A nanobody against a DUF1653 domain-containing protein

The starting design was a nanobody that sat across two loops and a helical surface of its target, a DUF1653 domain-containing protein from Candidatus Nomurabacteria. All structures and binding effects here are model predictions, and experiments might show otherwise.

Target: MGNKLKTPELGFYYHYKHDSNGEVNNYAYEVLNIAHHTEIDGLDESAMVVYRPLYDASVYKIGKHWDVRSLQMFMESVIKDGKKMLRFTKIIDSKVISKLEKIKEIMYGK

Starting design: QVQLQESGGGLVQPGGSLRLSCAASGTISIFNQMGWYRQAPGKERELVASILGGIFIEYAESVEGRFTISRDNVKNTLYLQMNSLKPEDTAMYYCRDARYGSWGQGTQVTVSS

Structure prediction before any mutation:
Amino acid sequence: MGNKLKTPELGFYYHYKHDSNGEVNNYAYEVLNIAHHTEIDGLDESAMVVYRPLYDASVYKIGKHWDVRSLQMFMESVIKDGKKMLRFTKIIDSKVISKLEKIKEIMYGK
Amino acid sequence: QVQLQESGGGLVQPGGSLRLSCAASGTISIFNQMGWYRQAPGKERELVASILGGIFIEYAESVEGRFTISRDNVKNTLYLQMNSLKPEDTAMYYCRDARYGSWGQGTQVTVSS
């Protein structure tokens, strides 16, 4: 019996580099959709997470944009400072979500 | 790139007030996310207040109601009005432009009886 393909819920996420001592939106992202890479065979391998940053940084040379990452890479764990944690963690705190919704409107108009 | 210079720190008694200024050497957009951070000896640098787009303002819980962030886009200057100061507010205060990751050199605030 094959395994069910797990995909991230849409909504707001922190990347593991998020600094809880900083602005609420530092390393915050919105997952917008799941896309299918038409040049890749296989259900798991072809699934891509489409997301966008909720912060603006000069290192983004093309300006505000959508990012993509393979489903596997998006969902995996990483090691930071010797601790295992998710690469992206869904934000569930309603106060944080409310702030990020306002920031999203300022940055993207929607 | 923006260069930032803080001023307005000093020694003050508990309950006193100070106004910090951060002058920017370049043009800053009202849409840049600007902020004040502080760092006490032996502690990590932490956000005190942030302003984005002139309409989104965030304060650390420990300073809410006592501190006010504002900006003057004509003078290219960010402010932090600090009222009802407490000894735990003693720290080096830094201005930051989040878009460029730029920091100022800091201004010392010392609150002691």
């Amino acid at each position: 019996m094959g395994n069910k393909l797990k995909t991230p819920e849409l909504g707001f996420y922190y990347h593991y580099k998020h600094d809880s001592n900083g602005e609420v939106n530092n390393y915050a992202y919105e997952v917008l959709n799941i896309a299918h890479h038409t040049e890749i065979d296989g259900l798991d391998e072809s699934a891509m997470v489409v997301y966008r940053p909720l912060y603006d940084a000069s290192v983004y040379k093309i300006g505000k944009h959508w990012d993509v990452r393979s489903l596997q890479m998006f969902m995996e764990s990483v090691i930071k400072d010797g601790k295992k944690m998710l690469r992206f963690t869904k934000i569930i705190d309603s106060k944080v979500i409310s702030k990020l919704e306002k920031i999203k409107e300022i940055m993207y108009g929607k | 790139q923006v260069q930032l210079q803080e001023s307005g720190g000093g020694l003050v008694q508990p309950g006193g007030s100070l106004r910090l200024s951060c002058a920017a050497s370049g043009t800053i957009s009202i849409f840049n996310q600007m902020g004040w951070y502080r760092q006490a000896p032996g502690k990590e640098r932490e956000l005190v207040a942030s302003i984005l787009g002139g309409i989104f303002i965030e304060y650390a819980e420990s300073v809410e109601g006592r501190f006010t962030i504002s900006r003057d886009n004509v003078k290219n200057t960010l402010y932090l009005q600090m009222n009802s100061l407490k000894p735990e507010d003693t720290a080096m205060y830094y201005c930051r432009d989040a878009r460029y990751g730029s920091w100022g050199q800091g201004t010392q605030v010392t609150v002691s009886s």

Numbering runs sequentially along each chain, without an antibody scheme. The target loop from N21 to N25 was held by the binder's Q33 (CDR1), Y37, E44 and L47 (framework), E58 (CDR2) and R96 (CDR3). From CDR2, L52, I55 and F56 lay against the target's helical surface, around I103 and I106. From CDR3, R99 and Y100 met a second target loop at D56 and S58. Each trial edited the template, meaning the best design up to that point, and was compared with it.

The first trial, L52S in CDR2, ranked far lower. Leucine had rested against the target's I103 and I106, and with serine no reliable binding arrangement emerged. A small polar side chain probably left these greasy residues uncovered.

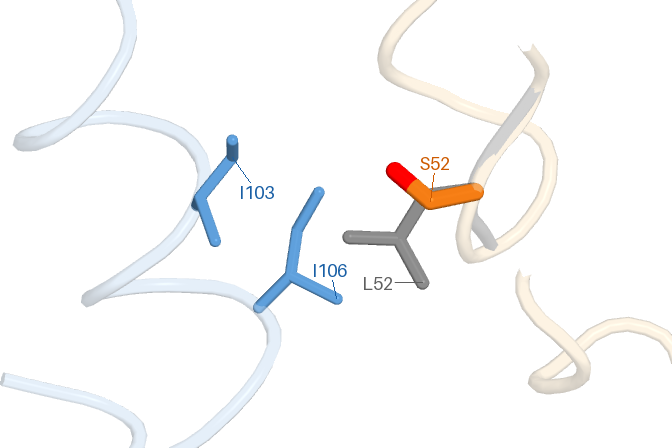
L52S laid onto the template's pose near target I103 and I106, with the old side chain gray, the new one orange and target residues blue. The close-ups each come from a single predicted structure, whose polar contacts are dashed; the discussion ignores those that don't recur across predictions.

Q33Y in CDR1 together with F56Y in CDR2 was predicted to bind much more weakly. Glutamine had touched the target's E23 and hydrogen-bonded to N25, while phenylalanine lay among target V24, K99, K102 and I103. The variant could not be placed with confidence. Extra bulk at 33 or a poorly accommodated hydroxyl at 56 could have been responsible.

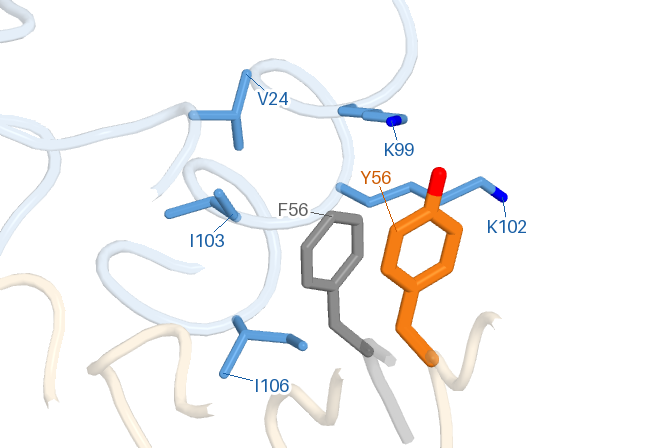
F56Y with target V24, K99, K102, I103 and I106.

With E58T in CDR2, the design ranked lower. Glutamate had lain against the target's V24 and hydrogen-bonded to its backbone; threonine, apparently too short for this, touched target K99 instead. Contact with target I106 also passed from the binder's I55 to F56.

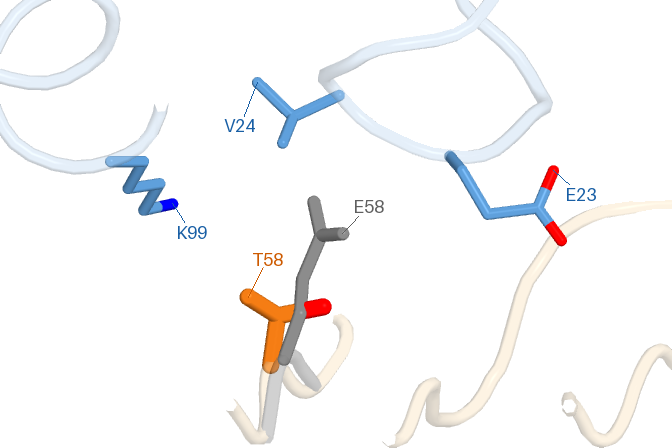
E58T with target E23, V24 and K99.

Predicted binding was much weaker after A98K in CDR3. Alanine had only grazed the target's E23 and D56. Lysine might seem a natural partner for these acids, but the complex became uncertain, perhaps because a long side chain had no room there.

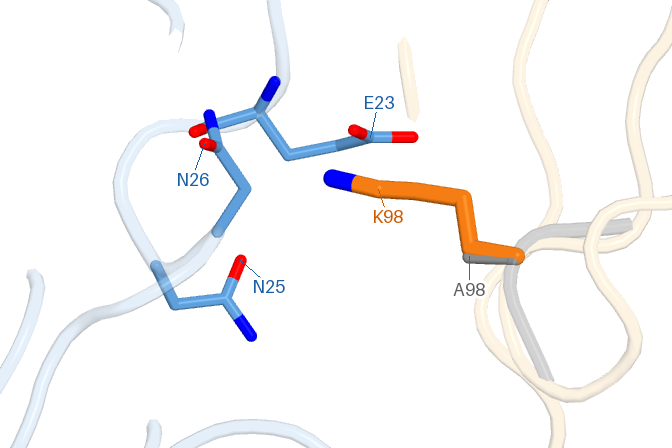
A98K laid onto the template's pose near target E23, N25 and N26.

F56D in CDR2 ranked far below the template. The ring had covered the target's V24 and I103 and lain along K99 and K102, and without it no dependable fit was found. Lysine has a long hydrocarbon stem, so this patch may have needed nonpolar cover more than an opposite charge.

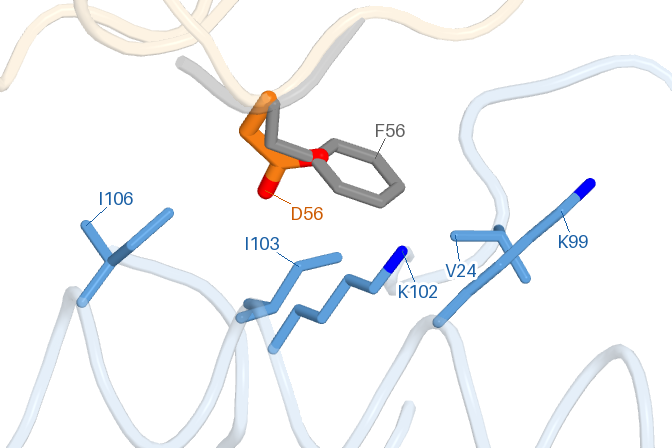
F56D laid onto the template's pose near target V24, K99, K102, I103 and I106.

The next trial, A98L in CDR3, also ranked far lower. Replacing the alanine at the edge of target E23 and D56 again left the binder's placement unresolved. Since charged and nonpolar replacements fared alike, size was the likelier problem.

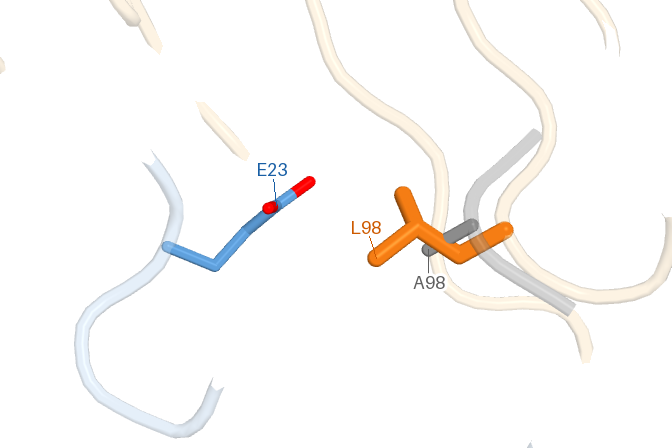
A98L laid onto the template's pose near target E23.

Q33K in CDR1 was predicted to bind far more weakly. Glutamine had touched target E23 and hydrogen-bonded to N25, whereas the lysine variant had no trustworthy binding geometry. The neutral amide may have suited a spot where the binder's R96 already supplied a positive partner for E23.

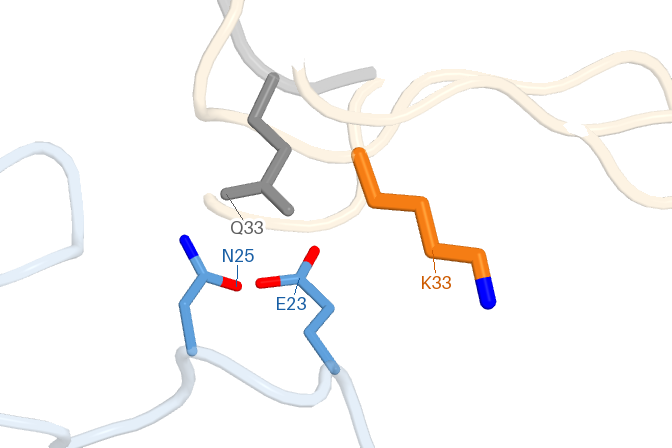
Q33K with target E23 and N25.

Combining I55V in CDR2 with R96P in CDR3 gave a much lower rank. Isoleucine had touched target I106, and arginine had formed a salt bridge with target E23. The variant lacked a credible placement. Proline removes the charge and constrains the backbone, making it the stronger suspect, although the edits were not separated.

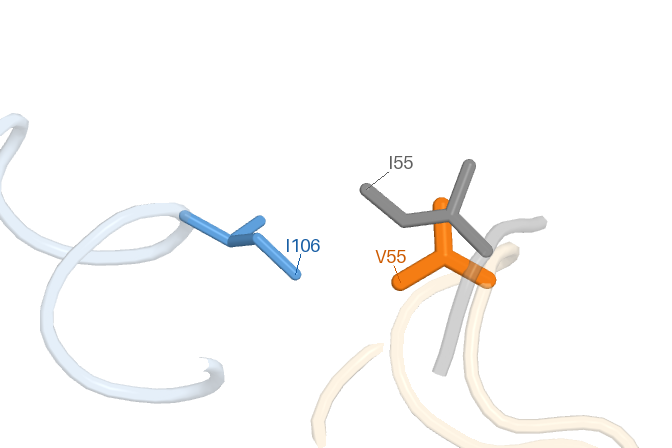
I55V with target I106.

L52T in CDR2 ranked far lower. Like serine, threonine gave no convincing complex. Its extra methyl group presumably could not replace leucine's reach toward the target's I103 and I106.

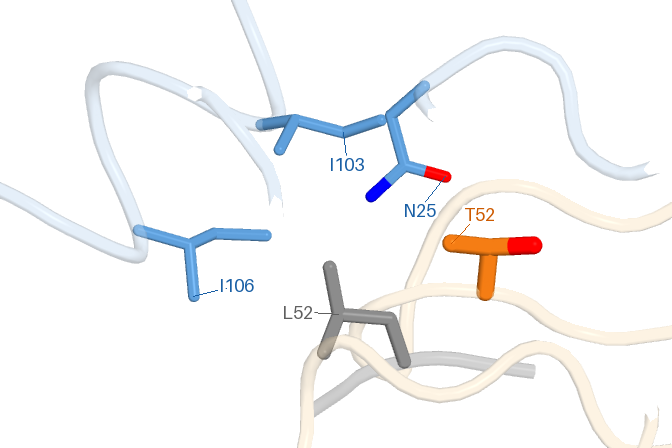
L52T with target N25, I103 and I106.

I55T in CDR2 was predicted to bind more tightly and became the template. Isoleucine had leaned on the target's I106, which threonine only brushed. The contacts do not explain the gain, though a small polar residue may be more comfortable at the rim of an interface.

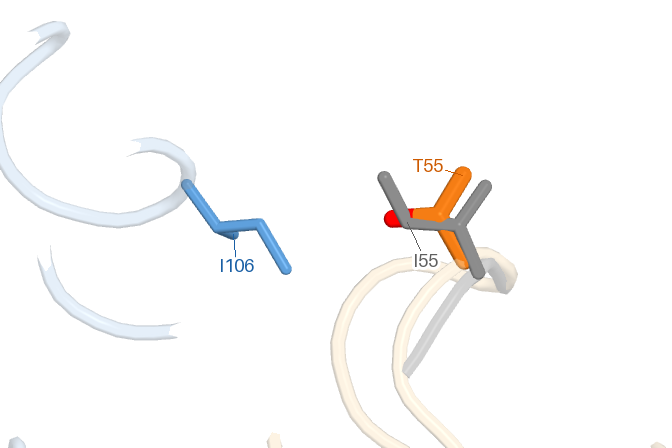
I55T with target I106.

L52Y in CDR2 and R99Y in CDR3, made together on that template, ranked higher and were both carried forward. Y52 kept leucine's contacts with target I103 and I106, and the binder's F31 now reached I106 too. Y99 gave up arginine's salt bridge with target D56 but lay along D56, A57 and S58, keeping the backbone hydrogen bond to S58. Broader coverage by the rings may have outweighed the lost charge pair, but neither edit can be credited alone.

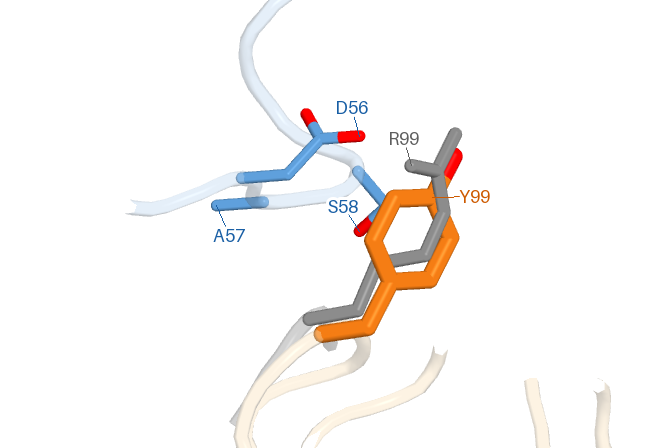
R99Y with target D56, A57 and S58.

Predicted binding was weaker with Y99G in CDR3. Glycine retained the backbone bond to target S58 but lost the ring's contact with D56, A57 and S58. The binder's Y52 picked up target M107 and a hydrogen bond to D56, while a salt bridge that the template had by then, from binder E58 to target K99, disappeared. The side chain at 99 therefore seemed to contribute beyond its backbone bond.

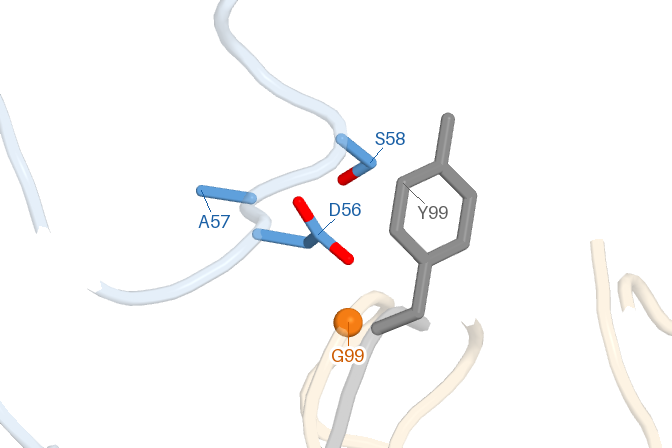
Y99G with target D56, A57 and S58.

The pair Y52V in CDR2 and Y99A in CDR3 ranked far lower. Valine lost target I103 and scarcely reached I106. Alanine touched only target D56, without the backbone bond to S58, and the binder's Y100 lost S58 as well. Shrinking both side chains probably loosened the hold on the helical surface and the loop at once.

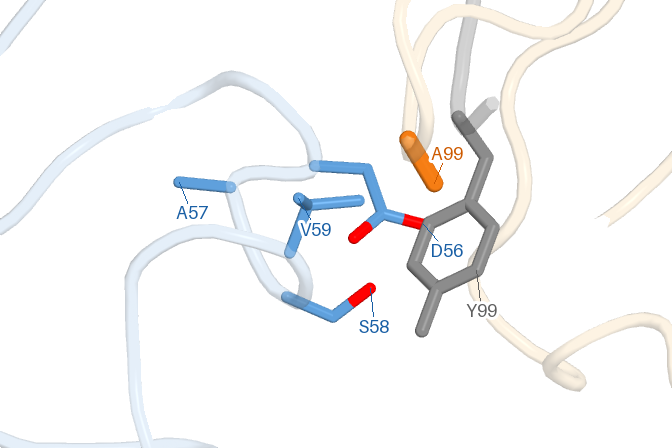
Y99A with target D56, A57, S58 and V59.

F56L in CDR2 was predicted to bind more weakly. Leucine kept target K102 and I103 and added I106, but let go of V24 and K99. Although the binder's Y52 gained a hydrogen bond to target D56, its F31 lost I106 and its E58 lost the salt bridge. The broad ring apparently spanned loop and helix better than leucine could.

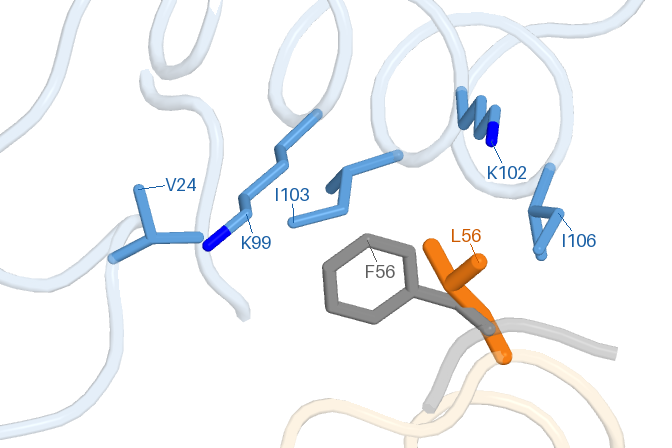
F56L with target V24, K99, K102, I103 and I106.

T55F with E58W, both in CDR2, ranked much lower. Where threonine had skimmed target I106, phenylalanine found no lasting partner. Tryptophan touched target K99 but gave up glutamate's salt bridge to it and the hold on V24. The binder's Y52 gained target M107, while F31 lost I106. The missing polar bonds were a plausible cause, consistent with E58T, though F55 may have contributed.

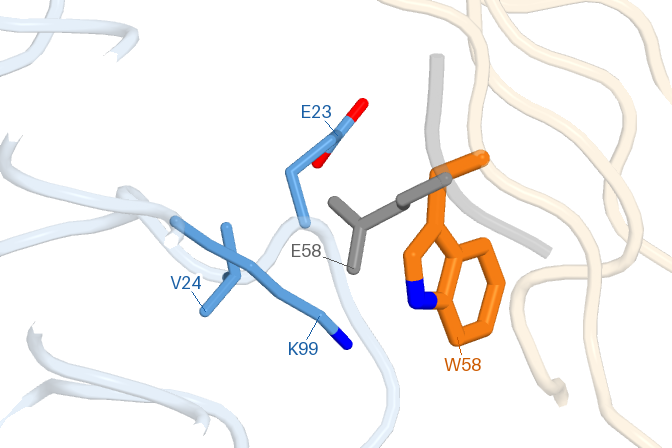
E58W with target E23, V24 and K99.

A98Y in CDR3 was predicted to bind far more weakly. Tyrosine pressed against target E23, which alanine had hardly reached, and the binder shifted on the target. As with lysine and leucine, the likely explanation was crowding.

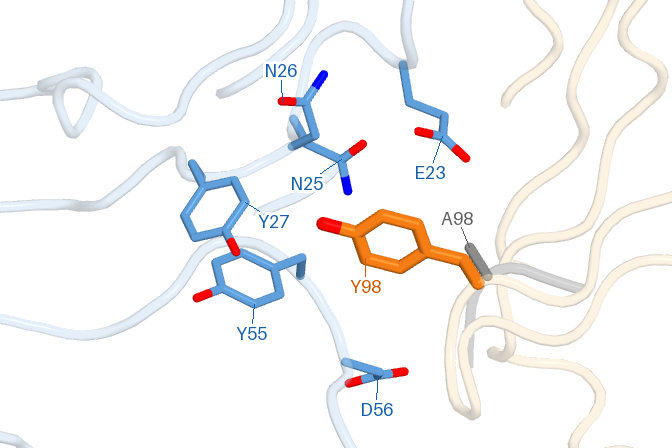
A98Y with target E23, N25, N26, Y27, Y55 and D56.

The best design overall carried L52Y, I55T and R99Y. It ranked far higher than the start, and its interface was predicted with confidence.

Final design: QVQLQESGGGLVQPGGSLRLSCAASGTISIFNQMGWYRQAPGKERELVASIYGGTFIEYAESVEGRFTISRDNVKNTLYLQMNSLKPEDTAMYYCRDAYYGSWGQGTQVTVSS

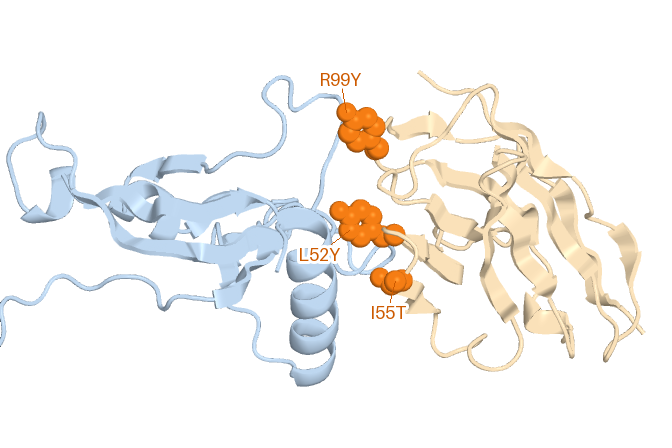
The final complex, with the target pale blue, the binder pale orange and the side chains changed by L52Y, I55T and R99Y as orange spheres.

Against the target's helical surface, the predictions favor a large hydrophobic or aromatic side chain at binder position 52 and phenylalanine at 56, with a small polar threonine at 55. Along the target loop from D56 to S58, they favor tyrosine over glycine at binder position 99, with the backbone hydrogen bond intact.

At the target loop from N21 to N25, they favor keeping the binder's polar network: Q33 bonded to N25, R96 paired with E23, and E58 reaching both the V24 backbone and target K99. R96 was changed only alongside another edit, and the framework contacts from Y37, E44 and L47 went untested. The changes to avoid are small side chains at binder position 52, aspartate at 56, lysine at 33, loss of glutamate at 58, and bulk in place of alanine at 98, even when a nearby target charge looks inviting.